User: How does a nanobody grip a surface of arginine, lysine and histidine, where charges need partners and hydrophobic residues are sparse? The target is an AMP-binding enzyme from sulfur-oxidizing symbionts, possibly just one domain of it.

Target: MIEEVLYKHPELIEAAVVGEPHTTHGEIVVAHVVAKDGSNPVSSDIRAFCRKHLGQHQVPRKVIVRDSLPKNATGKILKRELRKAGEVERGVE

Starting nanobody: EVQLVESGGGLVQPGGSLRLSCAASGSTFGLFTKAWYRQAPGKGRELVAGITDLGKTKYADSVKGRFTISRDNAKNTLYLQMNSLRPEDTAVYYCAFSWDYDDFSGNADYWGQGTLVTVSS

A model of the two together, with the target as the first chain:
């Protein structure tokens, strides 16, 4: 649902959405995206695109623009690895 | 849809004080990370002070001890108390709200129109 909207974004080539725990908000929605070559979308632009197609509460609280997404040998995105990376960054915070 | 309206700017002498206000529309005020940015003529926009949705504050080194950010969730209003003002504080001040829970990078989702602060003799 959220990922389907993100894949419509003209400056993105890949997207994966995961839930991450948050001490006060419970579970928050985090989007990991990869931009097309030559594009430099900022997170607020990506969220604005999401607001056109989703309710405010469905808009990802954080958008992380990455060079690549972790994948297995067949090219399937490994969302578990995204959750581990996100948890480490938030824990260091 | 969120609209932000700043007020409280003006001309003040060095050493003086001003209080900026940012009134917000909408029902999600408490969920945003909120900040004040400023832009002096010919310079880039810089973070002045920020407050997360959980109330944690951050200040630029140049304003620590002189400026205080605060919020009133019941009134949907963000404040910046500016004391001991200096000529180098002269800038257009913008309030900005971000849906990201801890991002002060300048990529906020909503921006006010700006209010001019001039510190001059």
């Amino acid at each position: 649902m959220i990922e389907e909207v993100l894949y419509k974004h003209p400056e993105l080539i890949e997207a994966a959405v995961v839930g991450e725990p948050h001490t006060t908000h419970g579970e928050i929605v985090v989007a990991h995206v990869v931009a097309k070559d030559g594009s430099n979308p900022v997170s607020s632009d990506i969220r604005a695109f999401c607001r056109k197609h989703l309710g405010q509460h469905q808009v990802p609280r954080k958008v992380i623009v990455r060079d690549s997404l972790p994948k297995n040998a067949t090219g399937k995105i490994l969302k578990r690895e995204l959750r581990k990376a996100g948890e480490v960054e938030r824990g260091v915070e | 849809e969120v609209q932000l309206v700043e007020s409280g700017g003006g001309l003040v002498q060095p050493g003086g004080s001003l209080r900026l206000s940012c009134a917000a529309s909408g029902s999600t005020f408490g969920l945003f990370t909120k900040a004040w940015y400023r832009q002096a003529p010919g310079k880039g926009r810089e973070l002045v002070a920020g407050i997360t949705d959980l109330g944690k504050t951050k200040y630029a080194d140049s304003v620590k001890g002189r400026f205080t950010i605060s919020r009133d969730n019941a009134k949907n209003t963000l404040y910046l108390q500016m004391n001991s003002l200096r000529p180098e504080d002269t800038a257009v001040y913008y309030c900005a709200f971000s849906w990201d829970y801890d991002d002060f990078s300048g990529n906020a989702d909503y921006w006010g129109q700006g209010t001019l602060v001039t510190v001059s003799s």

Advisor: Acidic side chains can pair with those charges, while aromatic rings can lie against the long basic side chains. Here the binder's CDR3 makes most of the contacts, around target R47, R51, R61 and K62, with help from CDR1 and CDR2. Numbering is sequential along each chain, not an antibody scheme. All structures and binding effects are computed estimates, untested by experiment.

User: Each variant builds on the running best, initially the starting nanobody. Is binding lower or higher after Y101D+Y110F, in CDR3?

Advisor: Much lower, by prediction, so neither change is kept. Binder Y101 rests against target H22, I28 and K62, and binder Y110 hydrogen-bonds to target R51. Aspartate removes the first ring and phenylalanine the second's hydroxyl. The variant has no reliable pose, and either loss could be responsible.

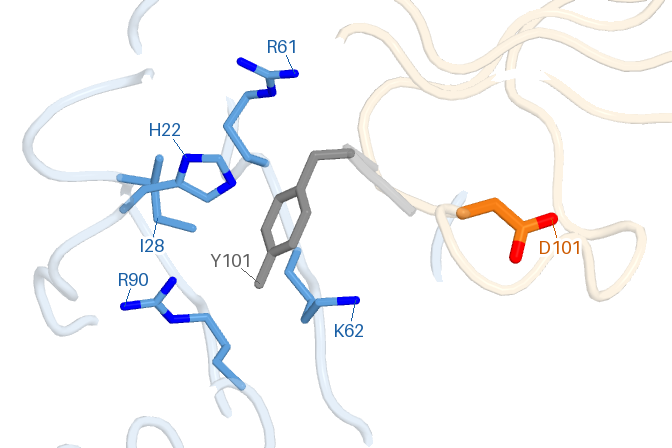
Y101D, overlaid on the earlier pose near target H22, I28 and K62, with the old side chain gray, the new one orange and target residues blue. The close-ups each come from a single predicted structure, whose polar contacts are dashed; some don't hold up in repeat predictions, and the text doesn't count them.

User: Would D100Q, also in CDR3, tighten or loosen the grip?

Advisor: Loosen it greatly, the prediction says. Binder D100 forms a salt bridge with target K62, which neutral glutamine cannot do. No clear placement emerges, suggesting that the starting design depends on this charge pair.

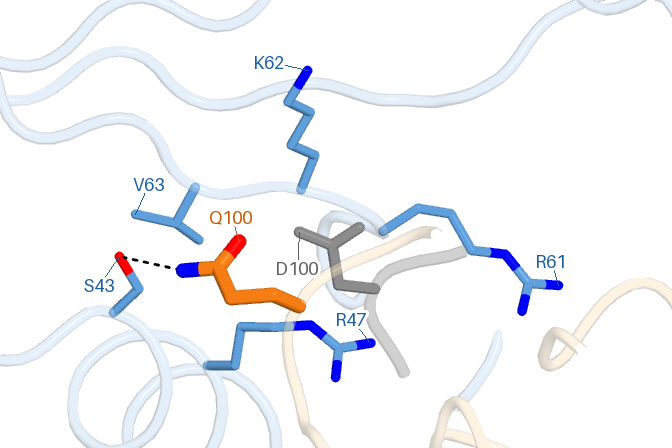
D100Q near target R47, R61 and K62.

User: Does L31I+L54E, in CDR1 and CDR2, bring stronger binding than the running best?

Advisor: No, predicted binding weakens. Binder L31 hydrogen-bonds through its backbone to target R61, and binder L54 leans on target T24. Isoleucine branches close to the backbone, while glutamate replaces a hydrophobic side chain with a charged one. The pose is uncertain, and the effects cannot be separated.

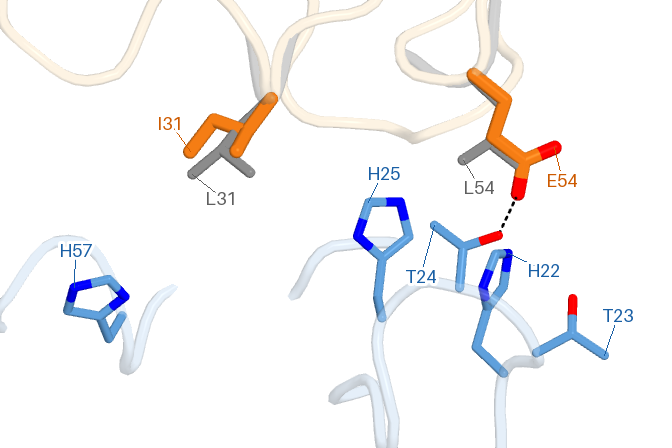
L31I+L54E near target T24, H25 and H57.

User: Is binding lower or higher after W99H, in CDR3?

Advisor: Far lower in the model. Binder W99 lies against target R47, Q56, V59 and R61, hydrogen-bonding to the V59 backbone and, through its own backbone, to R61. Histidine offers a ring NH too, but probably covers too little surface. The variant finds no convincing position.

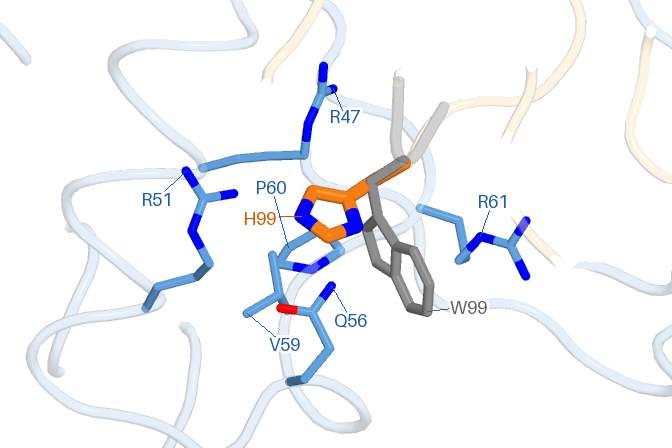
W99H, overlaid on the earlier pose among target R47, Q56, V59 and R61.

User: Would W99D tighten or loosen it?

Advisor: It is expected to loosen it sharply, with no dependable pose. Aspartate could complement the target's nearby arginines, but it has neither tryptophan's broad face nor its NH. Charge apparently cannot replace that fit.

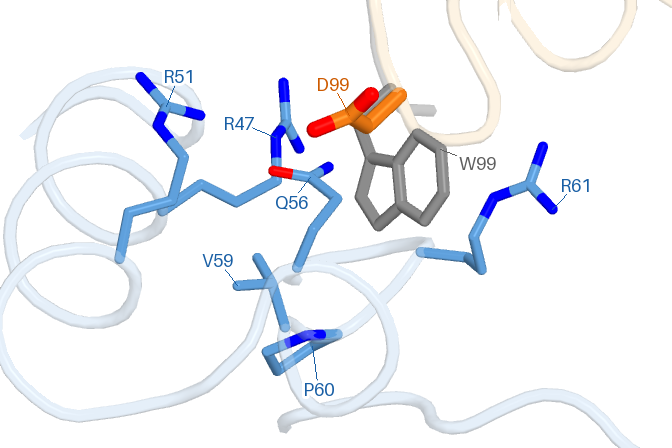
W99D, overlaid on the earlier pose near target R47, R51 and R61.

User: Does D100Q+D109I, both in CDR3, strengthen binding?

Advisor: No, modeled binding falls steeply. Binder D109 forms salt bridges with target R47 and R51 on a helix, which isoleucine cannot retain, and the binder's charge pair with target K62 goes too. The placement is unresolved. Since D100Q alone already costs this design heavily, the share of D109I is unknown.

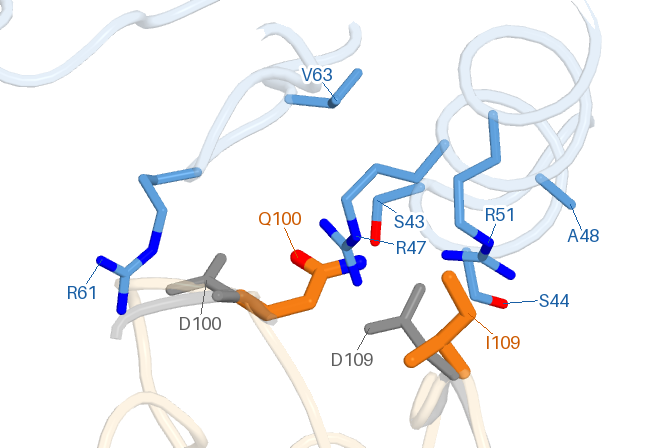
D100Q+D109I, overlaid on the earlier pose near target R47, R51 and R61.

User: Is binding lower or higher with L31I+W99F?

Advisor: Lower, as computed. Phenylalanine keeps an aromatic face at binder position 99, but it is smaller and cannot donate a hydrogen bond to the backbone of target V59. That is a plausible cost, though L31I may contribute and the pose remains doubtful.

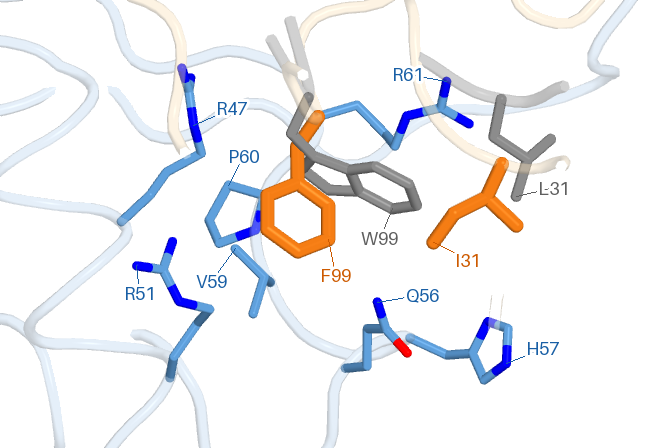
L31I+W99F near target Q56, H57, V59 and R61.

User: Would L31I+S98A tighten or loosen the grip?

Advisor: Loosen it considerably, according to the model, which cannot place the variant securely. Binder S98, in CDR3, only grazes target R47, and binder L31 bonds through its backbone, so these contacts do little to explain the drop.

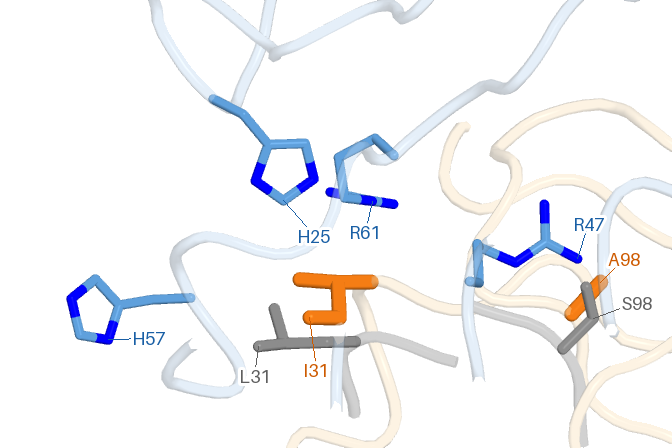
L31I+S98A near target R47, H57 and R61.

User: Does L31E bind more strongly than the running best?

Advisor: Yes, stronger binding is predicted, and this becomes the running best. Binder E31 keeps the backbone hydrogen bond to target R61 and adds a hydrogen bond to target H57, which binder W99 now also touches. Glutamate seems to suit this spot because it offers the histidine a polar partner, as leucine cannot.

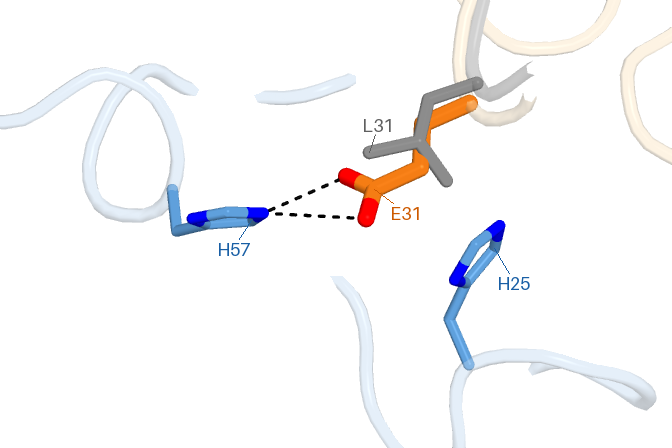
L31E beside target H25 and H57.

User: With E31 in place, is binding lower or higher after L54F?

Advisor: Neither; the estimate is essentially the same, so L54 stays. Binder F54 extends the contact from target T24 to H25, and binder Y101 picks up target R61. More contact here does not yield an evident gain.

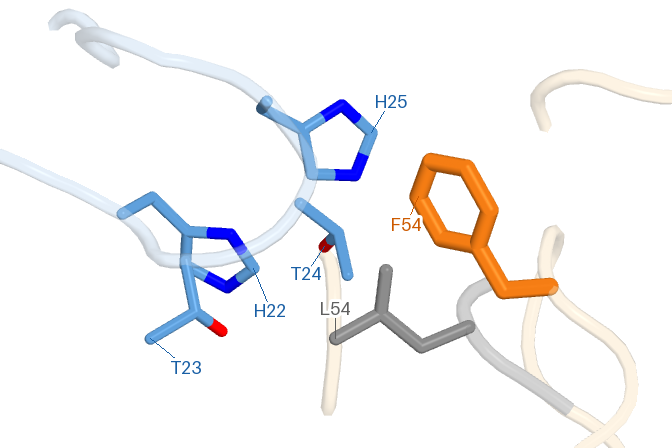
L54F beside target T24 and H25.

User: Would W99Y tighten or loosen the grip?

Advisor: Loosen it greatly, by prediction, leaving no trustworthy pose. Tyrosine is aromatic and can donate a hydrogen bond, but its shape and donor position differ from tryptophan's. It probably cannot both cover target Q56, H57 and R61 and reach the V59 backbone.

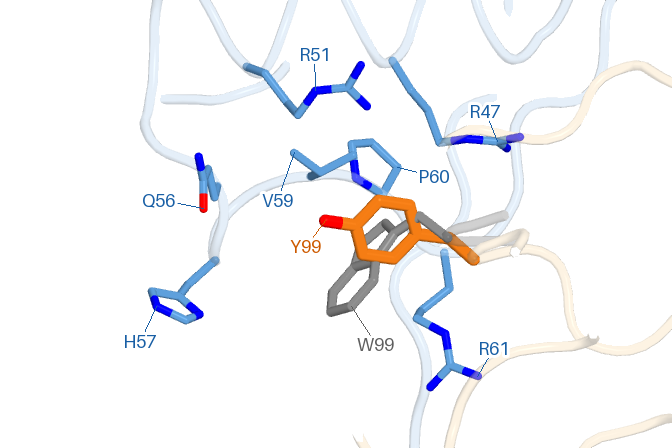
W99Y among target Q56, H57, V59 and R61.

User: Does D100Q strengthen binding on the design carrying E31?

Advisor: Yes, modeled binding improves, making this the running best. Binder Q100 gives up the salt bridge to target K62 but still lies against it, touches R47 and R61, and hydrogen-bonds to R47 and the V63 backbone. Its longer amide side chain can both donate and accept.

The neighbors rearrange too. Target R61 exchanges its salt bridge with binder D53 for one with E31, and gains hydrogen bonding and packing with binder Y101. Binder W99 leaves target R47, and Y101 leaves K62. Only L31E distinguishes this variant from the earlier D100Q, so E31 may supply the anchoring that makes the aspartate dispensable.

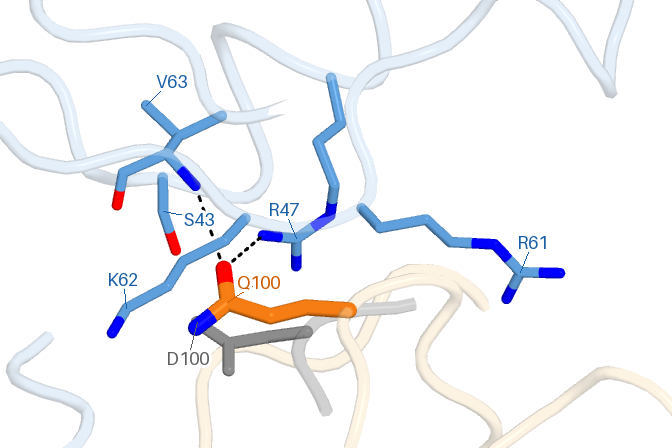
D100Q among target R47, R61, K62 and V63.

User: Building on E31 and Q100, is binding lower or higher after S98A alone?

Advisor: Much lower in the prediction, with no settled pose. The faint contact of binder S98 with target R47 does not explain this. Its hydroxyl might help shape CDR3, which would also fit the drop with L31I+S98A.

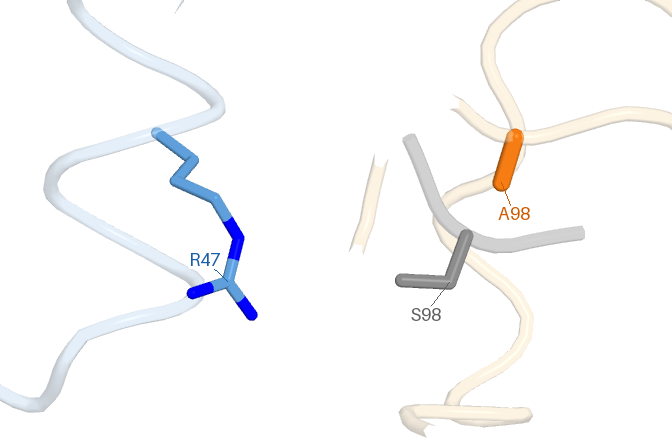
S98A near target R47.

User: Would L54E+N107D, in CDR2 and CDR3, tighten or loosen the grip?

Advisor: Tighten it, the model predicts, and both changes join the running best. Binder E54 keeps leucine's contacts with target T24 and H25 and adds a hydrogen bond to T24. Binder D107 retains asparagine's contact with target V42 and backbone bond to R47, while gaining hydrogen bonds to the side chains and backbones of target S43 and S44.

Those serines begin a helix, where exposed NH groups generally welcome a carboxylate. Still, neither change is tested alone, and L54E also appears in the weaker pairing with L31I, so the credit stays with the pair.

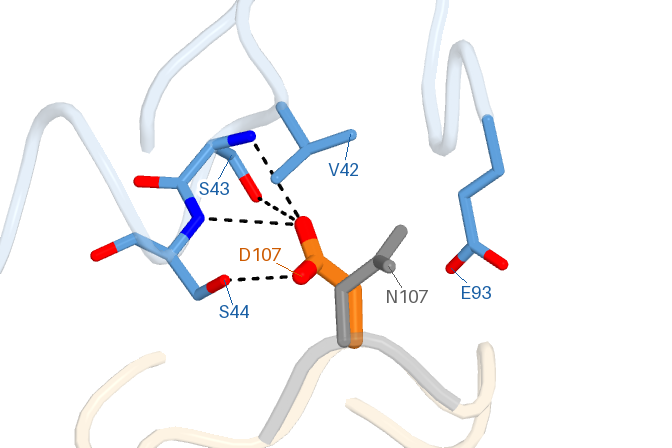
N107D beside target V42, S43 and S44.

User: Does Q100R+D103Y, both in CDR3, improve on that design?

Advisor: No, computed binding weakens drastically. Binder Q100 and D103 both engage target R47, by hydrogen bond and salt bridge respectively. Arginine brings positive charge into an already basic patch, and tyrosine removes an acid. Either could hurt, but no firm pose shows how.

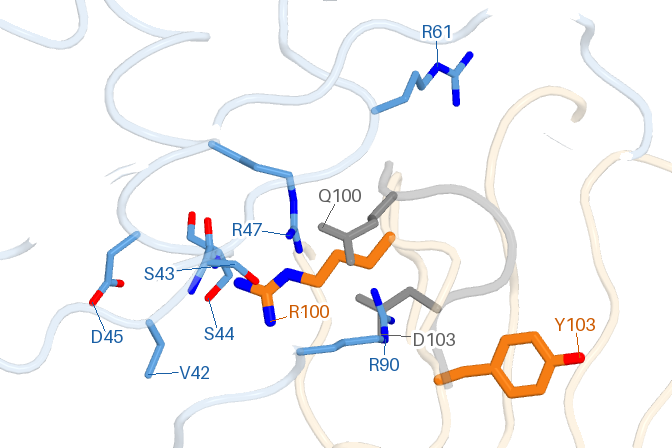
Q100R+D103Y, overlaid on the earlier pose near target S43, R47 and R61.

User: Is binding lower or higher after D102S, in CDR3?

Advisor: Substantially lower, as modeled. Binder D102 hydrogen-bonds to target H22, whereas the shorter, neutral serine holds no lasting contact. Binder E54 also loses target H25, and binder D103 loses its salt bridge to target R47. The aspartate may therefore steady the interface beyond its own bond.

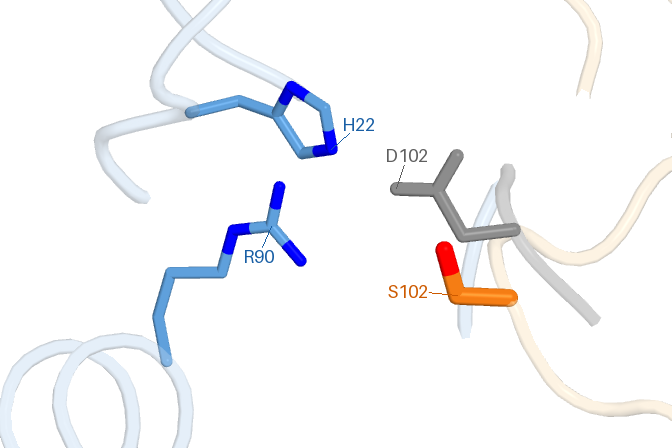
D102S near target H22 and R90.

User: Would W99Y+Q100D tighten or loosen the grip?

Advisor: A much looser grip is expected. Binder Y99 touches target R47 and R51 but loses H57 and the hydrogen bond to the V59 backbone. Binder D100 regains the target K62 salt bridge and bonds backbone to backbone with R61, at the expense of glutamine's bonds to R47 and V63. Binder E31, Y101 and D103 lose contacts as well. Both changes run against earlier preferences, so both may contribute.

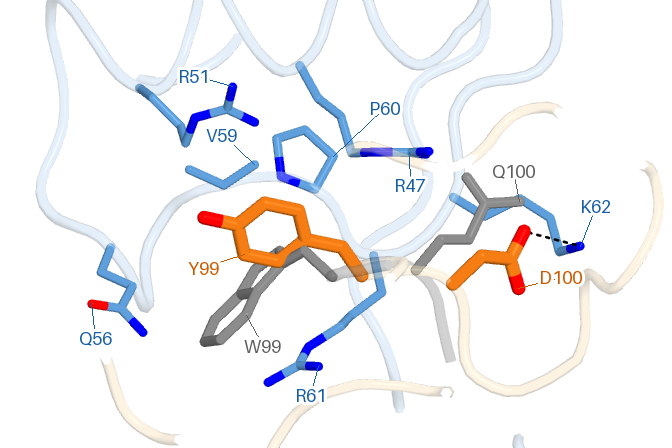
W99Y+Q100D among target R47, V59, R61 and K62.

User: Does Q100S+D109E bring stronger binding than the running best?

Advisor: No, predicted binding is far weaker. Binder E109 keeps the salt bridges to target R47 and R51 and adds packing against S44 and R47. Binder S100, however, bonds only to the target R61 backbone. Elsewhere, the binder loses E31's salt bridge to target R61, D102's bond to H22 and D103's salt bridge to R47. Serine may be too short, or the longer glutamate may shift the loop.

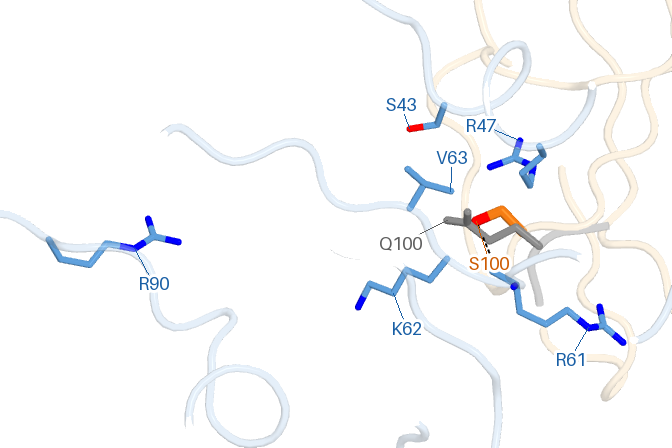
Q100S near target R47, R61, K62 and V63.

User: Which design comes out best overall?

Advisor: The one carrying L31E+L54E+D100Q+N107D. It is predicted to bind far better than the start, with moderate confidence in its interface.

Final nanobody: EVQLVESGGGLVQPGGSLRLSCAASGSTFGEFTKAWYRQAPGKGRELVAGITDEGKTKYADSVKGRFTISRDNAKNTLYLQMNSLRPEDTAVYYCAFSWQYDDFSGDADYWGQGTLVTVSS

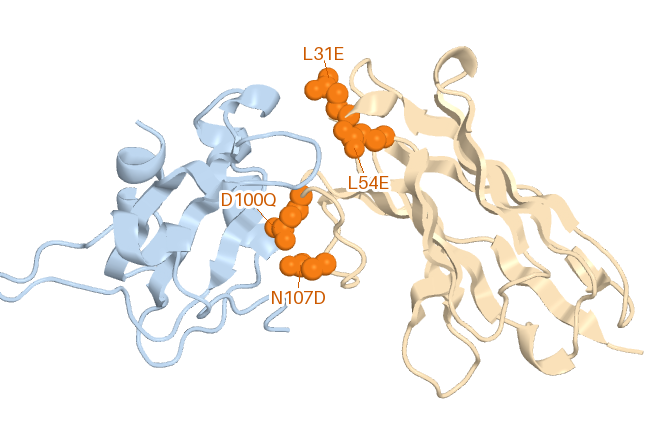
The final complex, with the target pale blue, the binder pale orange and side chains that differ from the start as orange spheres.

User: What does this target want from a binder?

Advisor: The predictions favor a tryptophan core surrounded by well-placed acidic and polar groups. Binder W99 covers target Q56 through R61 and bonds to the V59 backbone, while binder Y101 lays its ring against target H22, H25, I28 and R61. Glutamate at binder position 31 engages target H57 and R61. With it present, glutamine is favored at 100, linking target R47 and V63.

Around that core, the modeled interface uses binder D102 at target H22, and binder D103, D109 and Y110 at target R47 and R51. Binder E54 and D107 are favored as a pair, meeting target T24 and the start of the S43 helix.

The predictions argue against replacing W99, even with another aromatic, and against trimming S98 or D102. More tentatively, they disfavor arginine or serine at 100 and isoleucine at 31, seen only alongside other changes. A basic target does not reward an acid everywhere, and a change disfavored in one design can be favored once another position changes.